Biochemist: The target is a RimJ/RimL family protein N-acetyltransferase from Actinomycetes, and the binder is an 87-residue minibinder.

Target sequence: MLQTVDLATVEVATERFELRPWRESDLGVLAEAATDSYITSITTVPATYTTEAGHGFLHRMTELSADGITVPRAIADRVTDTVVGHISLRLRDLDLGRVGLGYWVLPSARGRGVAREAVTGLSNWAFDRLGSWRVELCIEPWNEPSKQVALSAGFVREGLLRNWQAVGGRRSDVEMFSRVRPLASGSDDR

Starting design: MSLEEKVELAFKKAREAEEESKNFQEFIESAKKDFVKIFPDLPEEAIEEFLIYVADVYPGFEGFEPPTEKEWEFLEKKFLKIVKENQ

The two are predicted to dock like this:
Amino acid sequence: MLQTVDLATVEVATERFELRPWRESDLGVLAEAATDSYITSITTVPATYTTEAGHGFLHRMTELSADGITVPRAIADRVTDTVVGHISLRLRDLDLGRVGLGYWVLPSARGRGVAREAVTGLSNWAFDRLGSWRVELCIEPWNEPSKQVALSAGFVREGLLRNWQAVGGRRSDVEMFSRVRPLASGSDDR
Amino acid sequence: MSLEEKVELAFKKAREAEEESKNFQEFIESAKKDFVKIFPDLPEEAIEEFLIYVADVYPGFEGFEPPTEKEWEFLEKKFLKIVKENQ
Repeated sequence: MLQTVDLATVEVATERFELRPWRESDLGVLAEAATDSYITSITTVPATYTTEAGHGFLHRMTELSADGITVPRAIADRVTDTVVGHISLRLRDLDLGRVGLGYWVLPSARGRGVAREAVTGLSNWAFDRLGSWRVELCIEPWNEPSKQVALSAGFVREGLLRNWQAVGGRRSDVEMFSRVRPLASGSDDR
Repeated sequence: MSLEEKVELAFKKAREAEEESKNFQEFIESAKKDFVKIFPDLPEEAIEEFLIYVADVYPGFEGFEPPTEKEWEFLEKKFLKIVKENQ
């Protein structure tokens, strides 16, 4: 199963969204994403949108999947095909049974359960098709909306990791949230 | 310098830039300066896009783990392809 997954073409359907490859027609939304300085400080979303920067972004998203590094996907409304956010699996530790998640939701699309639904769907896919044992979200302690997304998506808070990562040139604490592969009975009380 | 020696030098500089930089923007700016000197015939935008890709590959600028040696070797091979495609 894991050896036959074509990461470049992965699409994951949720109730309202398709988690699909980015397309050239989507790139205009990056201008809105760039208005959030947190997005541009923790991702390579261009801080100043230009057509050239947008094409660079698209190329990198395509190459990351093709190279088996990450699975970056647009969160697209299934009815309108309008992109409302971005979600990615980080595969660095997949050989050890672990994957990471990162996401952002466009400012105009926040507060509508987008992140919860996308996180849930991609986590399930990682267990079912990628064969991962564990999916992780590392969330800064101040980021209450993200912590609520993790909890509502069935993640368990495991603890505070002090000086875990750099954000904007400084070391930051993160709170570790995880989901683990369900037991054979389908129970996940761990 | 041979192509192999140029790539080796560039990635020695990239490793140094990664160790010295506080964030991915500083890494890109520092490493680009070196890569442009070593590969003056490559478009600067191709070099920059590659270095942004490096920043996307590993959490070292956003975490405590720098690229592994295996990850650096992968990136060297990827860059070599870019150089050859631009000859």

How does the binder sit?

Structural biologist: Its third helix lies against the target, with binder I52 and D56 meeting target T44 and R60, and binder Y53 meeting target E63, L64 and D67. Binder F24 rests on target T43 and T44, while the loop after the third helix and binder E71 reach target R92. The structures are computed, and every effect reflects a prediction model's interface score rather than a measurement.

Biochemist: What happens with E49→F and F64→N in the binder?

Structural biologist: The pair is computed to be unfavorable, so the start remains the working design. F49 still lies against target G56 but cannot keep the salt bridge to R60. N64 gives up packing on target W164 and only grazes Q165 and A166. Either loss could matter.

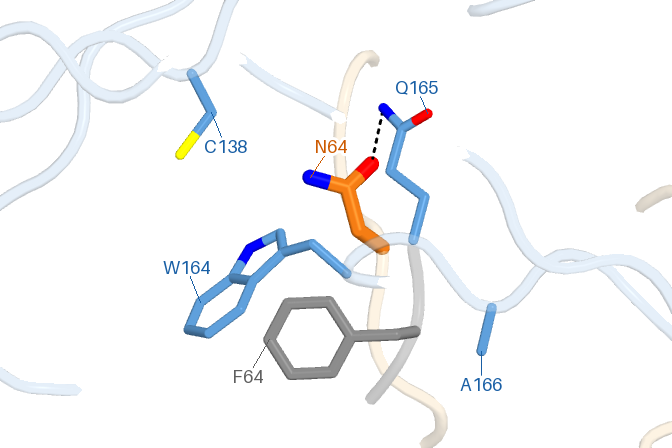
F64→N near target W164, Q165 and A166, with the old binder laid onto the new pose, the old side chain gray, the new one orange and target residues blue. Throughout, dashed lines are the polar contacts of just the one model drawn; the description keeps to bonds found in a majority of the models.

Biochemist: And S2→T with I52→L?

Structural biologist: They are predicted to be helpful, and both enter the working design. Position 2 has no stable target contact either way. L52 sits against target T44 and R60, as isoleucine did. Leucine branches farther from the backbone and generally suits helices better, but the contacts do not explain the gain, and neither mutation is isolated.

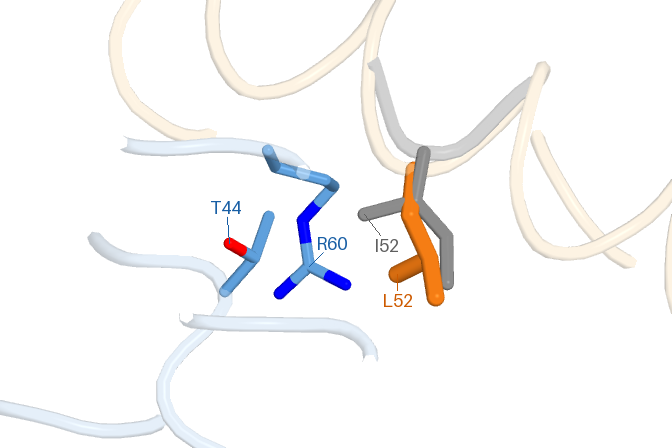
I52→L beside target T44 and R60.

Biochemist: What about S21→A, F61→W and E62→G?

Structural biologist: That round is about level by the score and is not kept. W61 gains packing on target I42, where phenylalanine had no lasting contact. Binder positions 21 and 62 retain hydrogen bonds to target G168 and Q165, respectively. These use the binder's backbone, so they can survive a change of side chain.

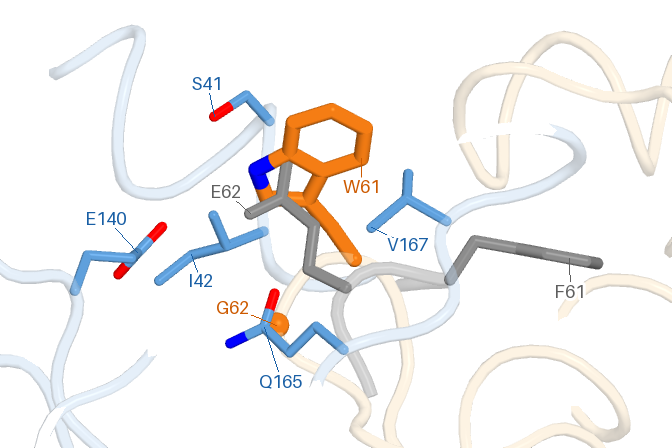
F61→W and E62→G near target I42 and Q165.

Biochemist: Suppose only S21→A and F61→W are made?

Structural biologist: They are predicted to be harmless, with no gain to carry forward. A21 keeps its bond to target G168. W61 now nestles against target I42, T43, R90, L101 and G102, with a backbone hydrogen bond to Y38, while binder E49 leaves target G56. A more extensive set of contacts need not improve the prediction.

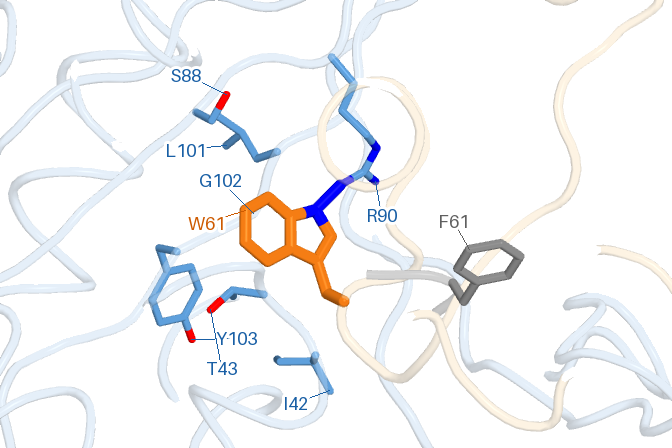
F61→W among target I42, T43, R90, L101 and G102, with the old binder superimposed on the new pose.

Biochemist: How do S21→R, E62→R and E71→N fare?

Structural biologist: The result is inferior by the score and is dropped. R21 preserves the backbone bond to target G168. R62 trades a backbone bond to target Q165 for packing on Y38 and I42. Neutral N71 loses the salt bridge to target R92, although binder E65 gains a backbone bond there. Losing that charge pair is a plausible cost, but all three mutations make the binder less negative, and their effects cannot be separated.

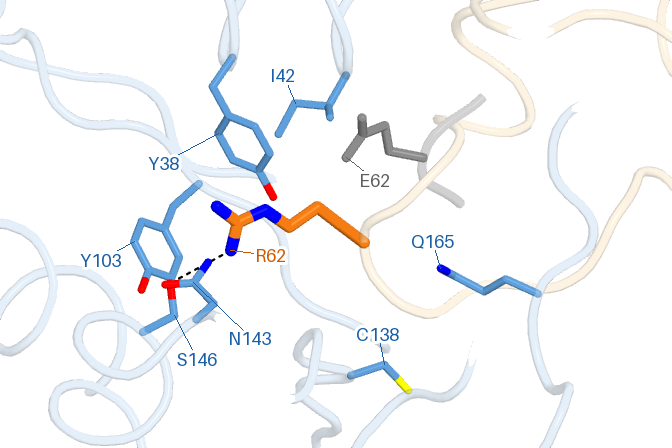
E62→R near target Y38, I42 and Q165, with the old binder overlaid on the new pose.

Biochemist: What comes of F24→Y, D56→S and P66→G?

Structural biologist: Together they are predicted to be harmful, so the working design stands. S56 keeps the hydrogen bond to target T44 and contact with L64, but loses packing on T44 and the salt bridge to R60. Y24 loses target I42, which F24 reaches in the working design, and G66 retains the backbone bond to target R92. Elsewhere, binder E19 gains a backbone bond to target G169 and binder E49 leaves target G56. I suspect the missing carboxylate at 56, though it is not isolated.

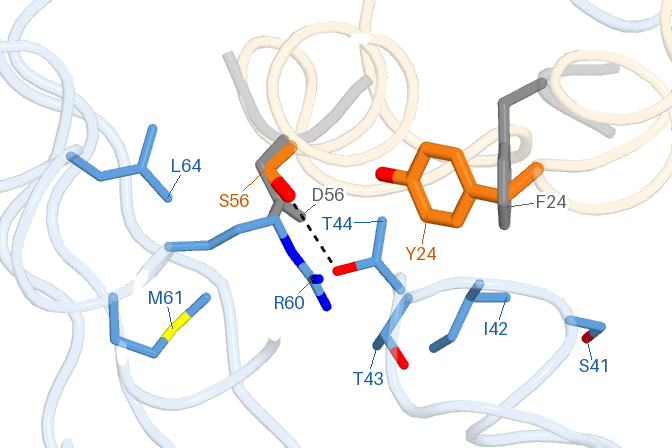
F24→Y and D56→S with target I42, T43, T44, R60 and L64.

Biochemist: And A55→I with F61→W?

Structural biologist: The score is essentially unchanged, and neither is adopted. The larger I55 rests on target T44, which alanine only brushed. W61 packs against target I42 and G102 and forms a backbone bond with I42. Binder F24 meanwhile shifts from target T44 to S41, so gains and losses may cancel.

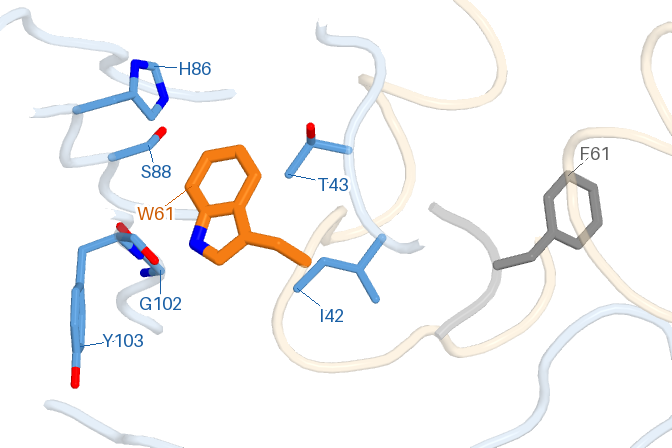
F61→W near target I42 and G102, with the old binder placed on the new pose.

Biochemist: What do Y58→G, F61→W and E62→G do?

Structural biologist: This combination is computed to be favorable and becomes the working design. G58 skims target R90 and R92, where tyrosine had no stable contact. W61 just reaches target Q165, and G62 loses its backbone bond there, only brushing Q165 and I42. Such faint contacts do not explain the gain. The glycines may let the loop settle differently. The other two mutations were neutral alongside S21→A, which points toward Y58→G without isolating it.

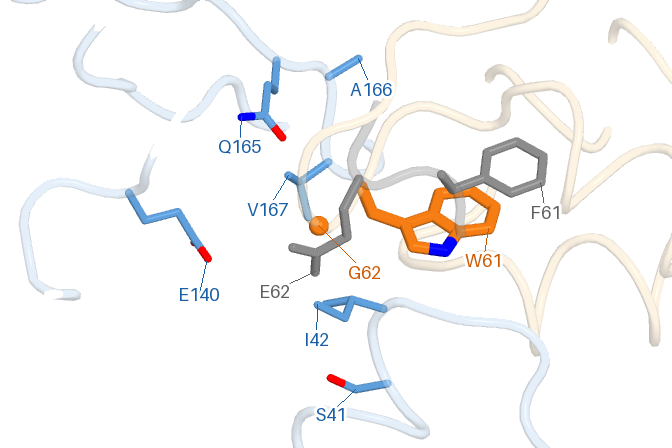
F61→W and E62→G beside target I42, Q165 and A166.

Biochemist: How about F24→I and A55→I?

Structural biologist: They are computed to be neutral and are left out. I24 holds target T43 but loses I42 and T44. I55 moves into fuller contact with target T44, and binder Y53 gains a hydrogen bond to the backbone of target E63. Those additions may compensate for the missing ring.

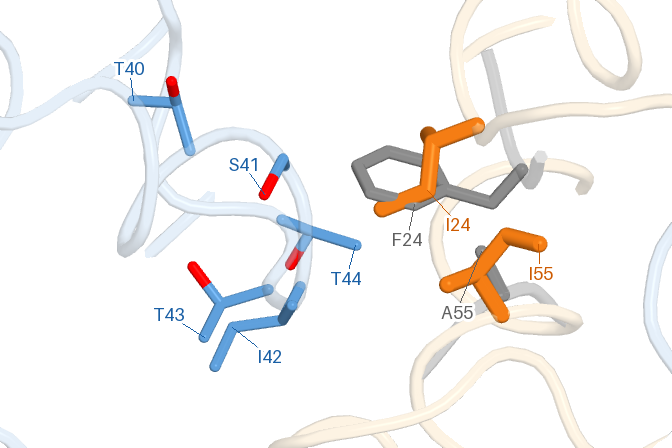
F24→I and A55→I near target I42, T43 and T44.

Biochemist: What do E49→F and F64→N do in this working design?

Structural biologist: Here the prediction is that they are harmless, though they are not kept. F49 exchanges target G56 and the R60 salt bridge for packing on H59 and R60. N64 hydrogen-bonds to target R90, and binder E71 adds packing on target R92. Unlike in the first round, F64 was only grazing target A166, so there may be less to lose. The same mutations can fare differently as their surroundings change.

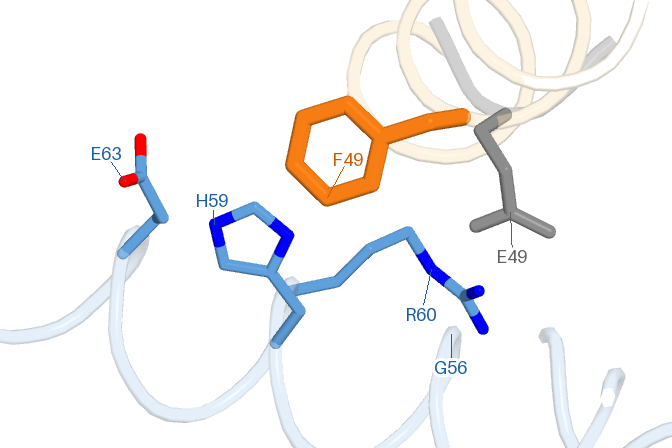
E49→F beside target G56, H59 and R60.

Biochemist: And S21→A together with E49→F and F64→N?

Structural biologist: The score again shows no real difference, and the working design stays. Position 21 now lacks stable target contact with either residue, and N64 merely brushes target A166, as F64 did. F49 lies against target H59, R60 and E63, which may offset losing G56 and the salt bridge.

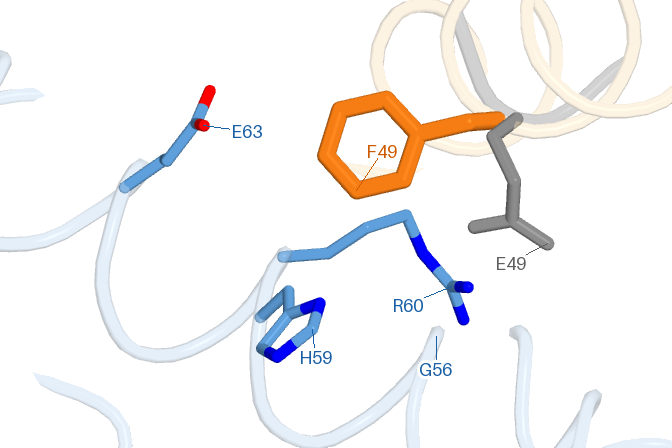
E49→F with target H59, R60 and E63.

Biochemist: What follows from D56→T, G63→Q and P66→F?

Structural biologist: They are computed to be strongly unfavorable and are discarded. T56 scarcely reaches target T44 and L64, losing both the T44 hydrogen bond and the R60 salt bridge. Q63 turns a faint contact with target Q165 into packing and a backbone bond, and F66 keeps the backbone bond to target R92. Position 56 is the likeliest cause, since serine kept more of its contacts in a less damaging round. However, both rounds also remove P66, whose rigidity could matter.

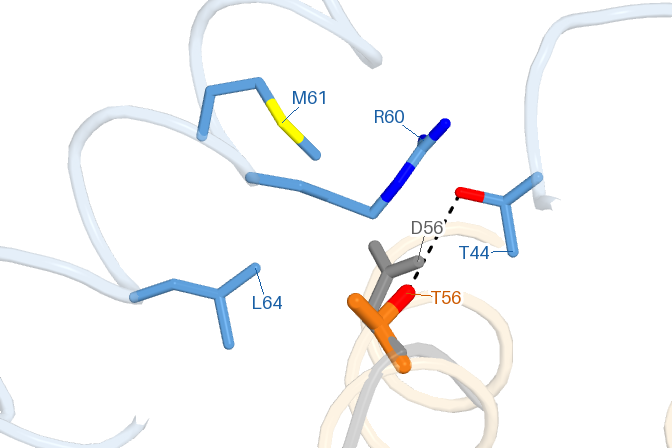
D56→T near target T44, R60 and L64.

Biochemist: What about F64→Y and T68→D?

Structural biologist: That pair is neither superior nor inferior by the score, so it is not retained. Y64 stays peripheral, grazing target Q165 as well as A166. D68 keeps threonine's packing on target R92 and adds a salt bridge. That arginine already pairs with binder E71, so another acid may add little.

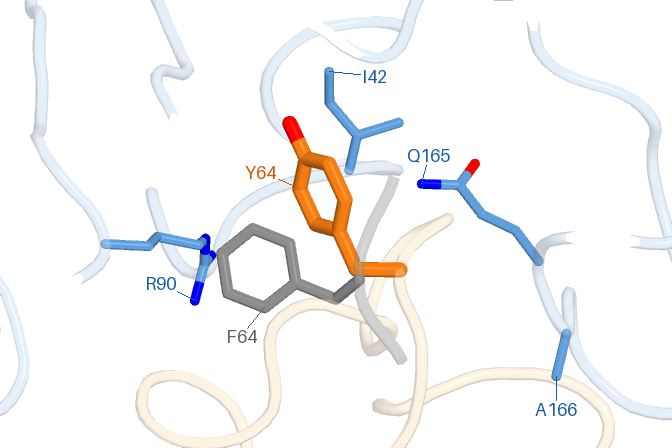
F64→Y near target Q165 and A166.

Biochemist: How do F24→H, L52→D and T68→W turn out?

Structural biologist: By the score they are far inferior, and none is kept. H24 replaces packing across target I42, T43 and T44 with contact on S41 and a hydrogen bond to the T43 backbone. D52 leaves target T44 and forms a salt bridge to R60, while binder E49 loses its own. W68 stays on target R92. The design seems to sacrifice nonpolar packing merely to move a salt bridge.

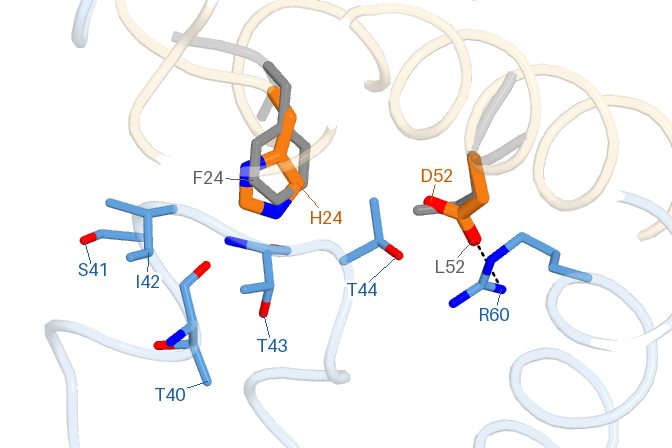
F24→H and L52→D with target S41, T43, T44 and R60.

Biochemist: And E49→R with L52→R?

Structural biologist: These are predicted to be very harmful and are rejected. R49 loses target G56 and the R60 salt bridge, leaving it without a stable contact. R52 loses target T44 and still presses against R60, now bringing positive charges together. Repulsion and lost contacts probably both contribute.

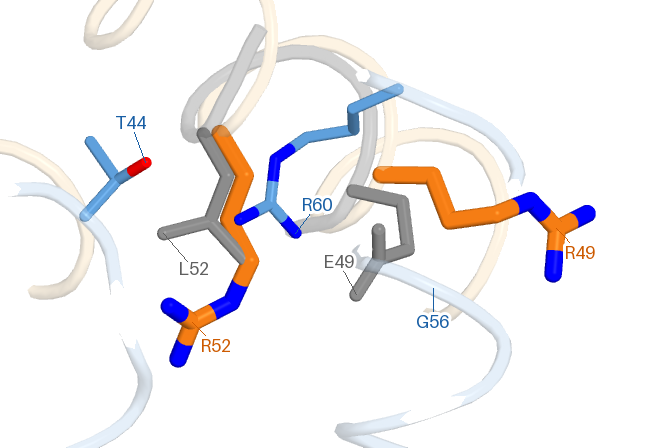
L52→R and E49→R near target T44, G56 and R60.

Biochemist: Which design is best overall?

Structural biologist: The one carrying S2→T, I52→L, Y58→G, F61→W and E62→G. It is superior to the start by the score, and its interface is predicted with confidence.

Final design: MTLEEKVELAFKKAREAEEESKNFQEFIESAKKDFVKIFPDLPEEAIEEFLLYVADVGPGWGGFEPPTEKEWEFLEKKFLKIVKENQ

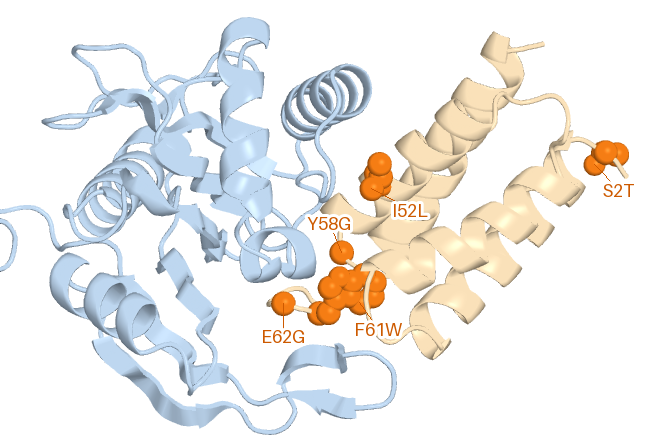
The final complex, with the target pale blue, the binder pale orange and side chains that differ from the start as orange spheres.

Biochemist: So what does this target want from a binder?

Structural biologist: The predictions favor nonpolar packing beside acidic partners for target R60. That means a hydrophobic residue such as F24 over target I42 to T44, leucine at binder position 52, and aspartate at 56 to link target T44 and R60. Binder position 49 suits glutamate, though phenylalanine can be tolerated.

Around that center, binder E71 pairs with target R92. Binder Y53, F74 and K78 offer aromatic packing and a positive charge to the target stretch from E63 to I69, although no round varies them. The binder loop is favored with G58, W61 and G62 together, despite little direct contact.

The predictions argue against arginines near target R60, polar replacements for F24 and L52, and removing the acids at binder positions 56 and 71. Each warning is inferred from mutations made in groups.